# An antibody Fv against an AraC effector-binding domain

The target is an AraC effector-binding domain-containing protein from Burkholderiaceae.

Target sequence: MPKQLQHFDAFTVSGLSIRTQNSDESNPKTAKIGALWRDFFGRDLMNSISNREPNTPIYGVYSGYDSDQNGLFDVNAGVRVSDLLDNDETDVEVGATTNEFTNIDIEAGEYMAFPTTGDMPQRIIDGWGMVWAHFEGETTYKRRFTTDFEQYVDNDNVVIYIAVEKK

Starting Fv, numbered sequentially along each chain: VH: EVQLVESGGGLVQPGGSLRLSCATSGFTFDNIWMSWVRQAPGKGLVWIGEVHGDGSTINYTPSLKDQFTISRDNAKNTLYLQMNSLRAEDTAVYYCTREKEFKEYYFPSPLAYWGQGTLVTVSS VL: DIQMTQSPSSLSASVGDRVTITCRASQDIIFFLNWYQQKPGKAPKLLIYYAYNLESGVPSRFSGSGSGTDFTFTISSLQPEDIATYYCQQNMVHPLTFGQGTKLEIK

A model of the two together, with the target as the first chain:
């Protein structure tokens, strides 16, 4: 299975954010990601975030890692935005205050692409399984644990991008 | 098996109030979104709203929000719809619905399970 | 609110015919489009979710396709038990909305 490296320049995603961990997400009573996406779509945020760059994908962004994939992290559901006001609120955690939108900067750098296959929503679950399995083995690259993201281009083009660096 | 049984429908006068119940069984109730949908006689389906498994989030069709209140009692595995200030146009069959459950789920889920419905008739 | 427009409003077809029903959303709903069957006097039944996924126990003659704003529901070979009203429904944006329905009769 050929994995391709791709460079991304920095860009900003704006939307909703939650903080969670994988052990919480495997339990329906503590899972938060589903509610995050339900709120993002239900409020029509893909069309109502006014500085969205037109015709760009929806993003699921993973950041703020306490450690590795086994610790706490932030999940952001959002769209790419082109103009930021000087009153940036990117440091405010979702669900803590009155702020509704969170800006998250995707770190410039090298990313390993994991194209997903199959039917939604299982293709995302399986895609992350491929990510975890890939990095369990001996690799030339290791994860940076900075910003990782799902890029939802359309029904058939959903790719997980993992921030990497050479060992 | 998943069962959803609505009750509490009947004849009510305009301006009156009515509380519908949906008794559930065959699944873990407190971790899944539930919804109410209505259908006026000979008409299409209208989504009323939904409530999160823990009761923390409730979403409504905006035009119905002032008139209807959705709640749940997780100890009794029961979903409720409180209807106030009823009018003739509220005459409908009211359905209790439950979302489709996926093993690990990230997206809004379709309405996979439906009760038989309970008829509410608003007439003077 | 997202308006869901079905075509046709009603339809007569013979057993064995291929039946096609269309659904148009007033804005992009990606793939968050579901199809329901409702037989007279019964509750709706989910047939297809996320545009093209067949619900468990649903016969393979039923299928769905489309994305964005334009969606299609197909019965490849109509059977007598398929007499029903069919509804599309978007579940992306609140409030969730249904199409007006397509009444299918066998002739």
């Amino acid at each position: 299975m050929p994995k391709q490296l791709q460079h991304f320049d920095a860009f900003t995603v704006s939307g909703l954010s939650i903080r969670t961990q994988n052990s919480d997400e495997s339990n329906p009573k503590t899972a938060k990601i589903g509610a995050l996406w339900r709120d993002f779509f239900g409020r029509d945020l893909m069309n109502s975030i006014s500085n969205r760059e037109p015709n760009t994908p929806i993003y699921g962004v993973y950041s703020g890692y306490d450690s590795d994939q086994n610790g706490l992290f932030d999940v952001n559901a959002g769209v790419r935005v082109s103009d930021l006001l000087d009153n940036d609120e990117t440091d405010v955690e979702v669900g803590a205050t009155t702020n509704e939108f969170t800006n998250i900067d995707i770190e410039a750098g090298e990313y390993m692409a994991f194209p997903t296959t199959g039917d939604m929503p299982q293709r995302i679950i399986d895609g992350w399984g491929m990510v975890w399995a890939h990095f369990e083995g001996e690799t030339t690259y290791k994860r940076r644990f900075t910003t990782d993201f799902e890029q939802y281009v359309d029904n058939d083009n959903v790719v997980i991008y993992i921030a990497v660096e050479k060992k | 098996e998943v069962q959803l049984v609505e009750s509490g429908g009947g004849l009510v006068q305009p301006g009156g109030s009515l509380r519908l119940s949906c008794a559930t069984s065959g699944f873990t109730f407190d971790n899944i979104w539930m919804s109410w949908v209505r259908q006026a006689p000979g008409k299409g389906l209208v989504w009323i709203g939904e409530v999160h498994g823990d009761g923390s989030t409730i979403n409504y069709t905006p035009s119905l929000k002032d008139q209807f209140t959705i709640s749940r009692d997780n100890a009794k595995n029961t979903l409720y719809l409180q209807m106030n200030s009823l009018r003739a146009e509220d005459t409908a069959v009211y359905y209790c619905t439950r979302e489709k459950e996926f093993k690990e789920y990230y997206f809004p889920s379709p309405l996979a399970y439906w009760g038989q419905g309970t008829l509410v008739t608003v007439s003077s | 609110d997202i308006q869901m427009t079905q075509s046709p409003s009603s339809l007569s077809a013979s057993v064995g015919d291929r039946v096609t029903i269309t659904c148009r959303a007033s804005q992009d709903i990606i793939f968050f489009l579901n199809w329901y069957q409702q037989k007279p006097g019964k509750a709706p039944k989910l047939l297809i979710y996320y545009a093209y996924n067949l619900e468990s126990g649903v016969p393979s003659r039923f299928s769905g396709s489309g994305s964005g704003t334009d969606f299609t529901f197909t019965i490849s070979s109509l059977q007598p038990e398929d007499i029903a009203t069919y509804y599309c429904q978007q579940n992306m944006v609140h409030p969730l909305t249904f199409g007006q329905g397509t009444k299918l009769e066998i002739k």

Every structure and outcome here is computed, with a prediction model's rating of the interface standing in for an assay.

## Heavy CDR3 and the light chain around target F41

Round 1 combines heavy E104L with light F32H and is predicted to bind worse than the starting design. Heavy L104 keeps the glutamate's contact with target I125 and also reaches E25, while heavy Y106 picks up target I124. Light H32 still meets target F41, but a smaller, more polar ring may suit that nonpolar partner less well. Either swap could be responsible, and neither is kept.

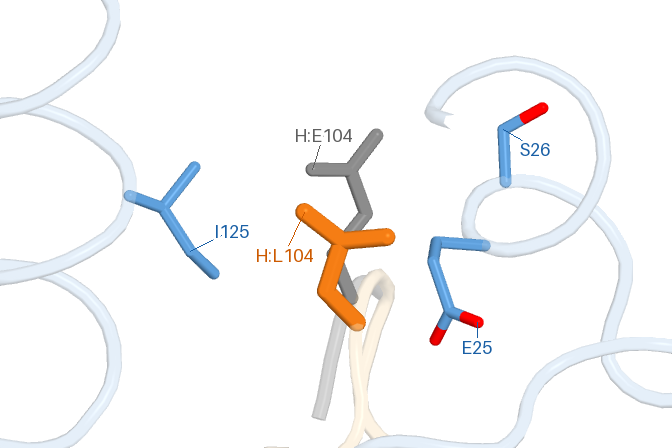
Heavy E104L beside target E25, S26 and I125, with the old side chain gray, the new one orange and target residues blue, as in all the close-ups. Throughout, dashed lines are the polar contacts of just the one model drawn; the text follows the consensus of the predictions, so the two can differ.

Round 2 makes light M92Q and light V93T, and is expected to reduce affinity sharply. Light M92 lies against target F41 and M46. Glutamine retains F41 and the backbone hydrogen bond to target G42, but loses M46. Light T93 stays beside target D44 and adds a hydrogen bond to the F41 backbone. Both swaps make a nonpolar side chain polar, and the new bond apparently cannot repay the cost.

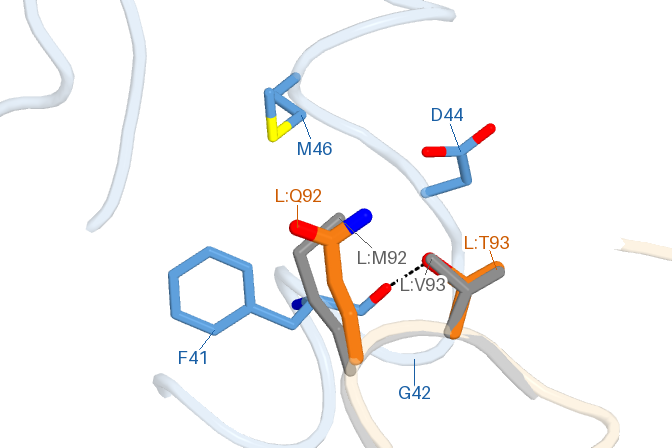
Light M92Q and V93T with target F41, G42, D44 and M46.

Round 3 pairs light F32W with light V93I and is far inferior by the score. Light residue 32 still touches target F41, light residue 93 still touches D44, and heavy Y106 gains target P121, so the contacts do not explain the drop. Both replacements are larger, which may crowd a snug site. The starting design remains the current lead.

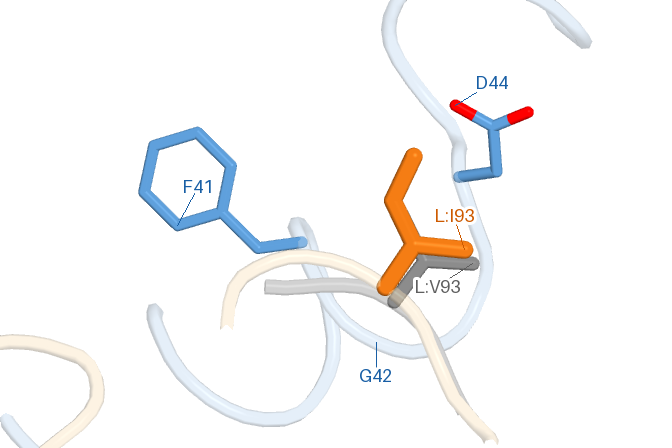
Light V93I near target F41, G42 and D44.

## Heavy CDR3 and the light loops on either side

Round 4 introduces heavy Y105Q and light H94Y, and the design is predicted to bind better. Heavy Y105 rests on target P121, whereas glutamine only grazes G34. Light Y94 keeps the histidine's contact and backbone hydrogen bond with target G42. The clearest gain is next to the heavy swap: heavy Y106 now touches target I124 and forms hydrogen bonds with Y62 and E150. Removing one bulky ring may let its neighbor settle differently, though neither swap is tested alone. Both enter the current lead.

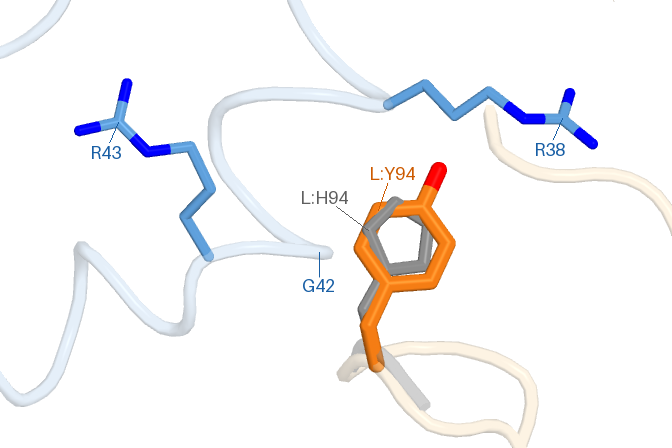
Light H94Y with target R38, G42 and R43.

Round 5, heavy Y106L with light Y52R, is expected to enhance affinity. Heavy residue 106 gives up its hydrogen bonds and its contacts with target I33, W37 and E150. The leucine instead nestles against I124 and I125, a natural match of aliphatic surfaces. Light residue 52 trades a contact with target N155 for salt bridges to D119 and D156, although it also comes near the like charge of target R123. Light N53 gains a hydrogen bond to the target M120 backbone. Charge pairing, nonpolar fit or both may account for the gain, and both swaps are carried forward.

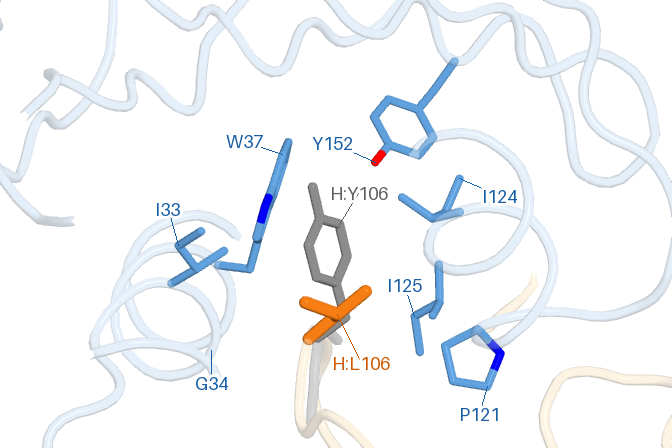
Heavy Y106L among target I33, G34, W37, P121, I124, I125 and Y152.

## The CDR1 loops and heavy position 109

Round 6 tries light I29V and light I30L, leaving predicted binding about the same. Light residue 29 has no lasting contact with the target in either form, and leucine at light 30 covers target F41 and M46 as isoleucine does. These conservative swaps preserve the chemistry, and the current lead stands.

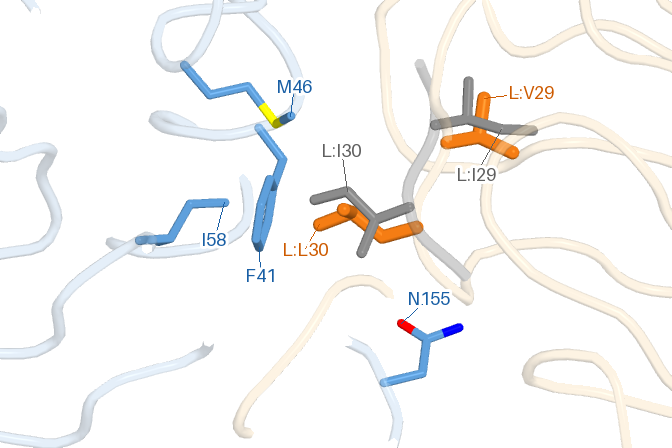
Light I30L and I29V with target F41, M46, I58 and N155.

Round 7 brings heavy I32F and heavy S109A, with no clear change in expected affinity. Heavy residue 32 stays out of regular contact, and heavy residue 109 only brushes target R38 before and after. Heavy N31 gains a hydrogen bond to target K29, while heavy P108 loses target F41. These shifts may be minor or may cancel, and neither swap is kept.

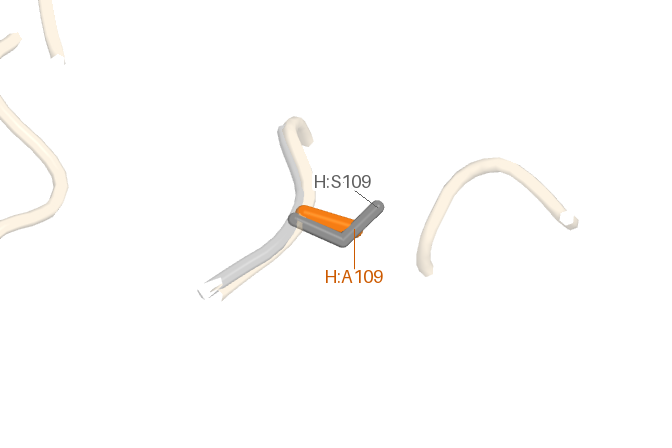
Heavy S109A, with no target residue close enough to be drawn.

## The surface around target M120 and P121

Round 8 joins heavy L106F to light Y50R, giving a design less likely to bind, by the model. Phenylalanine adds target I33 and P121 to the leucine's contacts, and heavy F107 gains target M120. Light residue 50, however, exchanges its ring contacts with target M120 and P121 for a hydrogen bond to the M120 backbone. Light N53 loses its own bond to that backbone and its contact with target D119, and heavy P108 leaves target R38. A long, charged side chain may disrupt this patch, but the larger heavy residue could also be the cause. Both swaps are dropped.

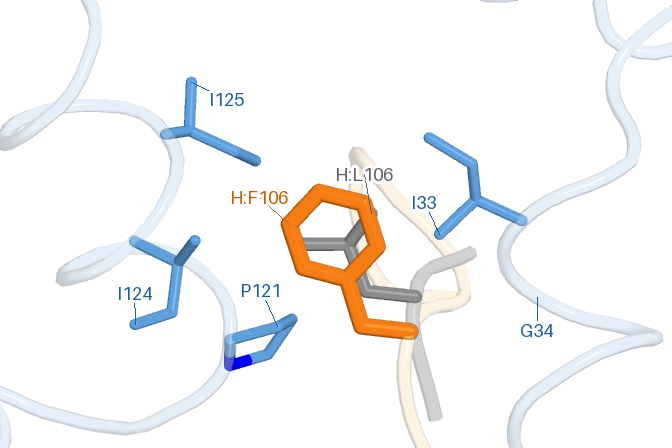
Heavy L106F with target I33, G34, P121, I124 and I125.

Round 9, light F31H with light Y50M, is level with the current lead by the score. Light H31 keeps target N155 but loses M120, and light M50 keeps M120 but loses P121. Heavy F107 gains target M120, perhaps compensating, while light R52 loses its salt bridge to D119. Light 50 thus appears not to need a ring. Neither swap is adopted.

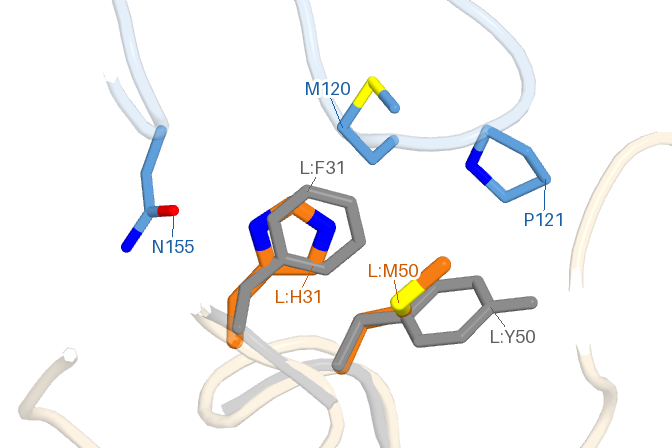
Light F31H and Y50M with target M120, P121 and N155.

Round 10 makes heavy F102Y and light D28M, and is predicted to bind about as well. The ring at heavy 102 stays on target P121 with or without a hydroxyl, and light residue 28 remains at the fringe of target M46. Heavy P108 loses target F41. Neither swap finds a new partner, and the current lead is retained.

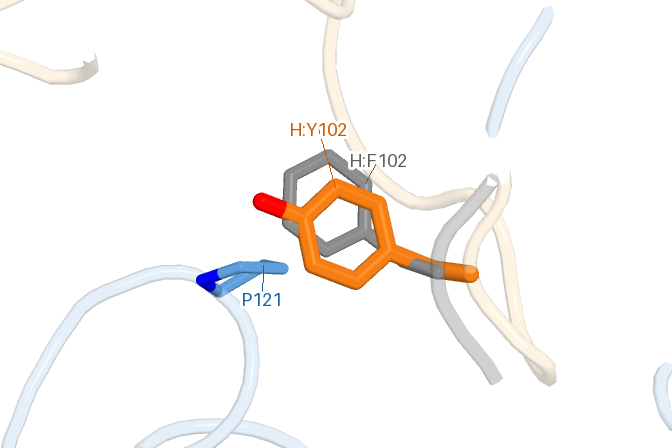
Heavy F102Y beside target P121.

## Light CDR1 and the heavy CDR3 tip

Round 11 tests light I30S and light Y49D, and expected affinity hardly moves. The small serine keeps target M46 but no longer reaches F41, and the framework residue at light 49 loses a faint contact with target M120. Heavy F102 shifts from target P121 to N27, P28 and A31, while heavy E104 and L106 lose target I125. The new contacts may offset the old, or the lost ones may matter little. The swaps are not kept.

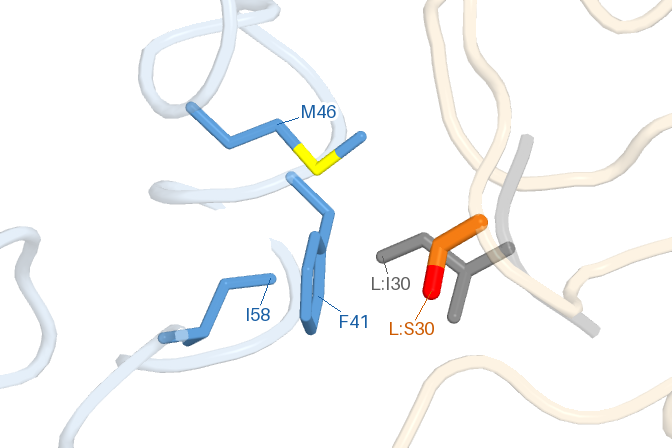
Light I30S with target F41, M46 and I58.

Round 12 combines heavy F107R and light F31M, and is predicted to bind worse. Heavy F107 sits among the aromatic target residues W37, F41 and Y152. Arginine keeps Y152 and touches M120, but leaves W37 and F41, and heavy P108 loses target R38. Light M31 preserves the contacts with target M120 and N155. An unpaired charge in a largely nonpolar site is the likelier cause, though it is not isolated. The current lead stands.

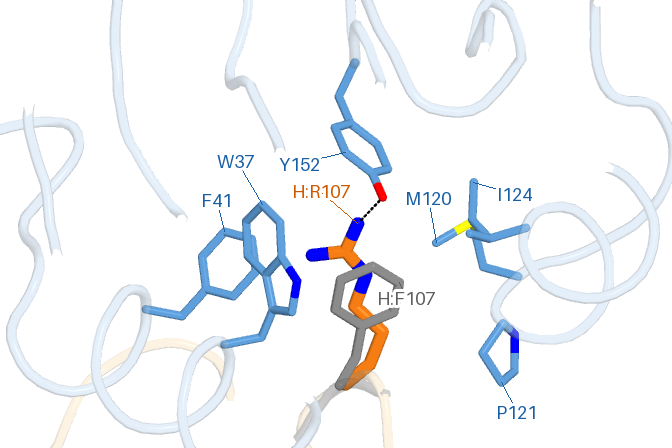
Heavy F107R among target W37, F41, M120, P121, I124 and Y152.

Round 13 pairs heavy F102I with light F31W and is about equally likely to bind, by the model. Isoleucine maintains the contact with target P121. Tryptophan extends beyond target M120 and N155 to Y152 and D154, while heavy L106 loses target I125 and heavy P108 loses F41. The broader footprint brings no net predicted gain, so neither swap advances.

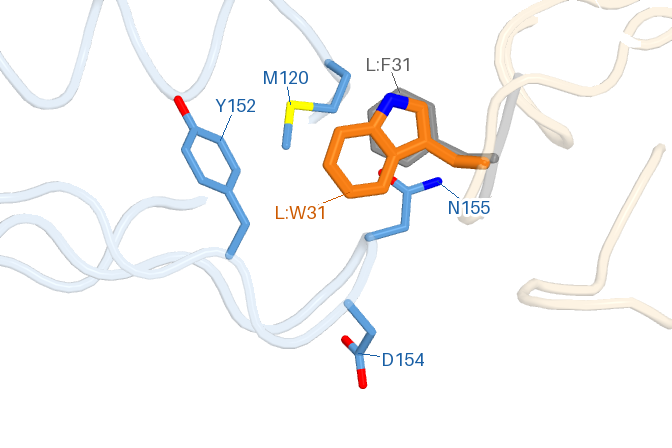
Light F31W with target M120, Y152, D154 and N155.

Round 14, heavy F107I with light N53Y, leaves predicted affinity essentially unchanged. Isoleucine gives up target W37, F41 and Y152 for M120 and P121. Light Y53 keeps the contact with target D119 and the hydrogen bond to the M120 backbone. Light Y50 loses target M120, and light R52 moves away from both the attraction of D119 and the repulsion of R123. Set beside round 12, this suggests that nonpolar character at heavy 107 matters more than a ring. The current lead is unchanged.

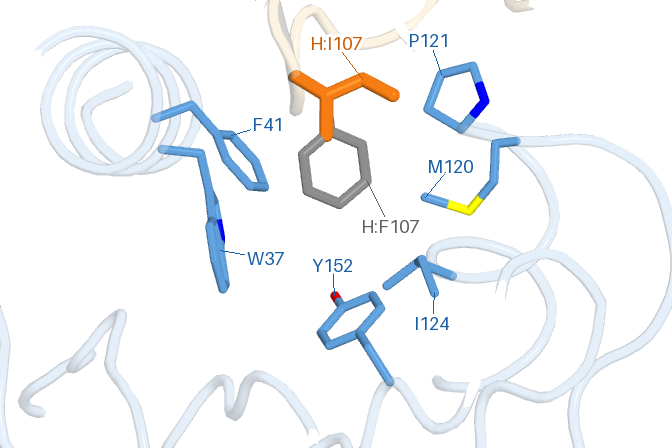
Heavy F107I among target W37, F41, M120, P121, I124 and Y152.

## The charges at target R38 and D44

Round 15 makes heavy E50G and light Q27R, and ties with the current lead by the score. Glycine removes heavy 50's salt bridge to target R38, while arginine turns light 27's hydrogen bond to target D44 into a salt bridge. Hydrogen bonds involving backbone also appear between light D28 and target N47, and between light Y50 and target N155. Loss and gain may balance, and neither swap is kept.

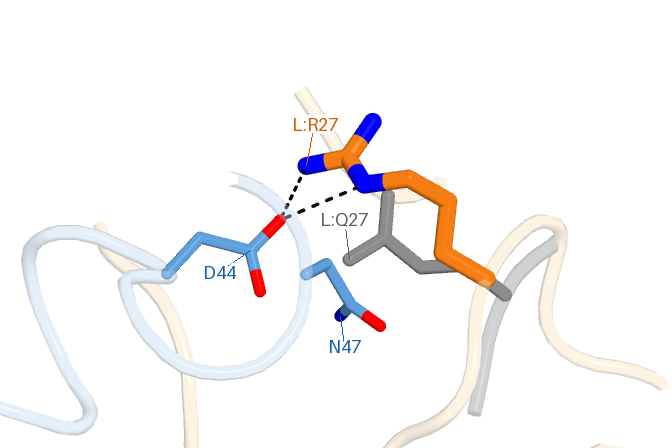
Light Q27R near target D44 and N47.

## What the target asks of a binder

The best design comes from round 5. It carries heavy Y105Q and Y106L with light Y52R and H94Y, and is predicted to bind better than the start, with a confidently modelled interface.

Its sequence: VH: EVQLVESGGGLVQPGGSLRLSCATSGFTFDNIWMSWVRQAPGKGLVWIGEVHGDGSTINYTPSLKDQFTISRDNAKNTLYLQMNSLRAEDTAVYYCTREKEFKEQLFPSPLAYWGQGTLVTVSS VL: DIQMTQSPSSLSASVGDRVTITCRASQDIIFFLNWYQQKPGKAPKLLIYYARNLESGVPSRFSGSGSGTDFTFTISSLQPEDIATYYCQQNMVYPLTFGQGTKLEIK

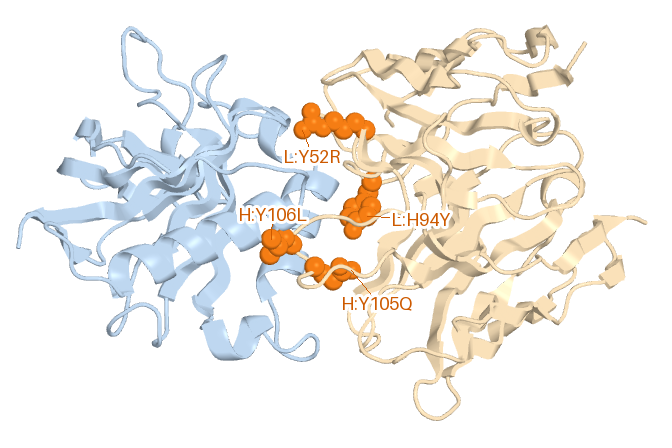
The whole final complex, with the target pale blue, the binder pale orange and the side chains that differ from the start as orange spheres.

The predictions favor a nonpolar center: light F32 and M92 against target F41, heavy L106 against I124 and I125, and a hydrophobic heavy 107, with phenylalanine reaching W37, F41 and Y152. Around it they favor light R52 facing target D119 and D156, a small light V93 beside D44, and glutamine at heavy 105 together with tyrosine at light 94. Backbone hydrogen bonds from light 92 and 94 hold target G42. Heavy W33, E50 and E99 surround target R38, and heavy D30 pairs with K29, although of these only E50 is varied.

Light 30 and 31 and heavy 102 appear tolerant, and extra contacts alone do not ensure a predicted gain. Because every swap has a partner, the cautions are inferences. The predictions argue most strongly against making light 92 and 93 polar or enlarging light 32 and 93, and they also disfavor arginine at heavy 107 or light 50.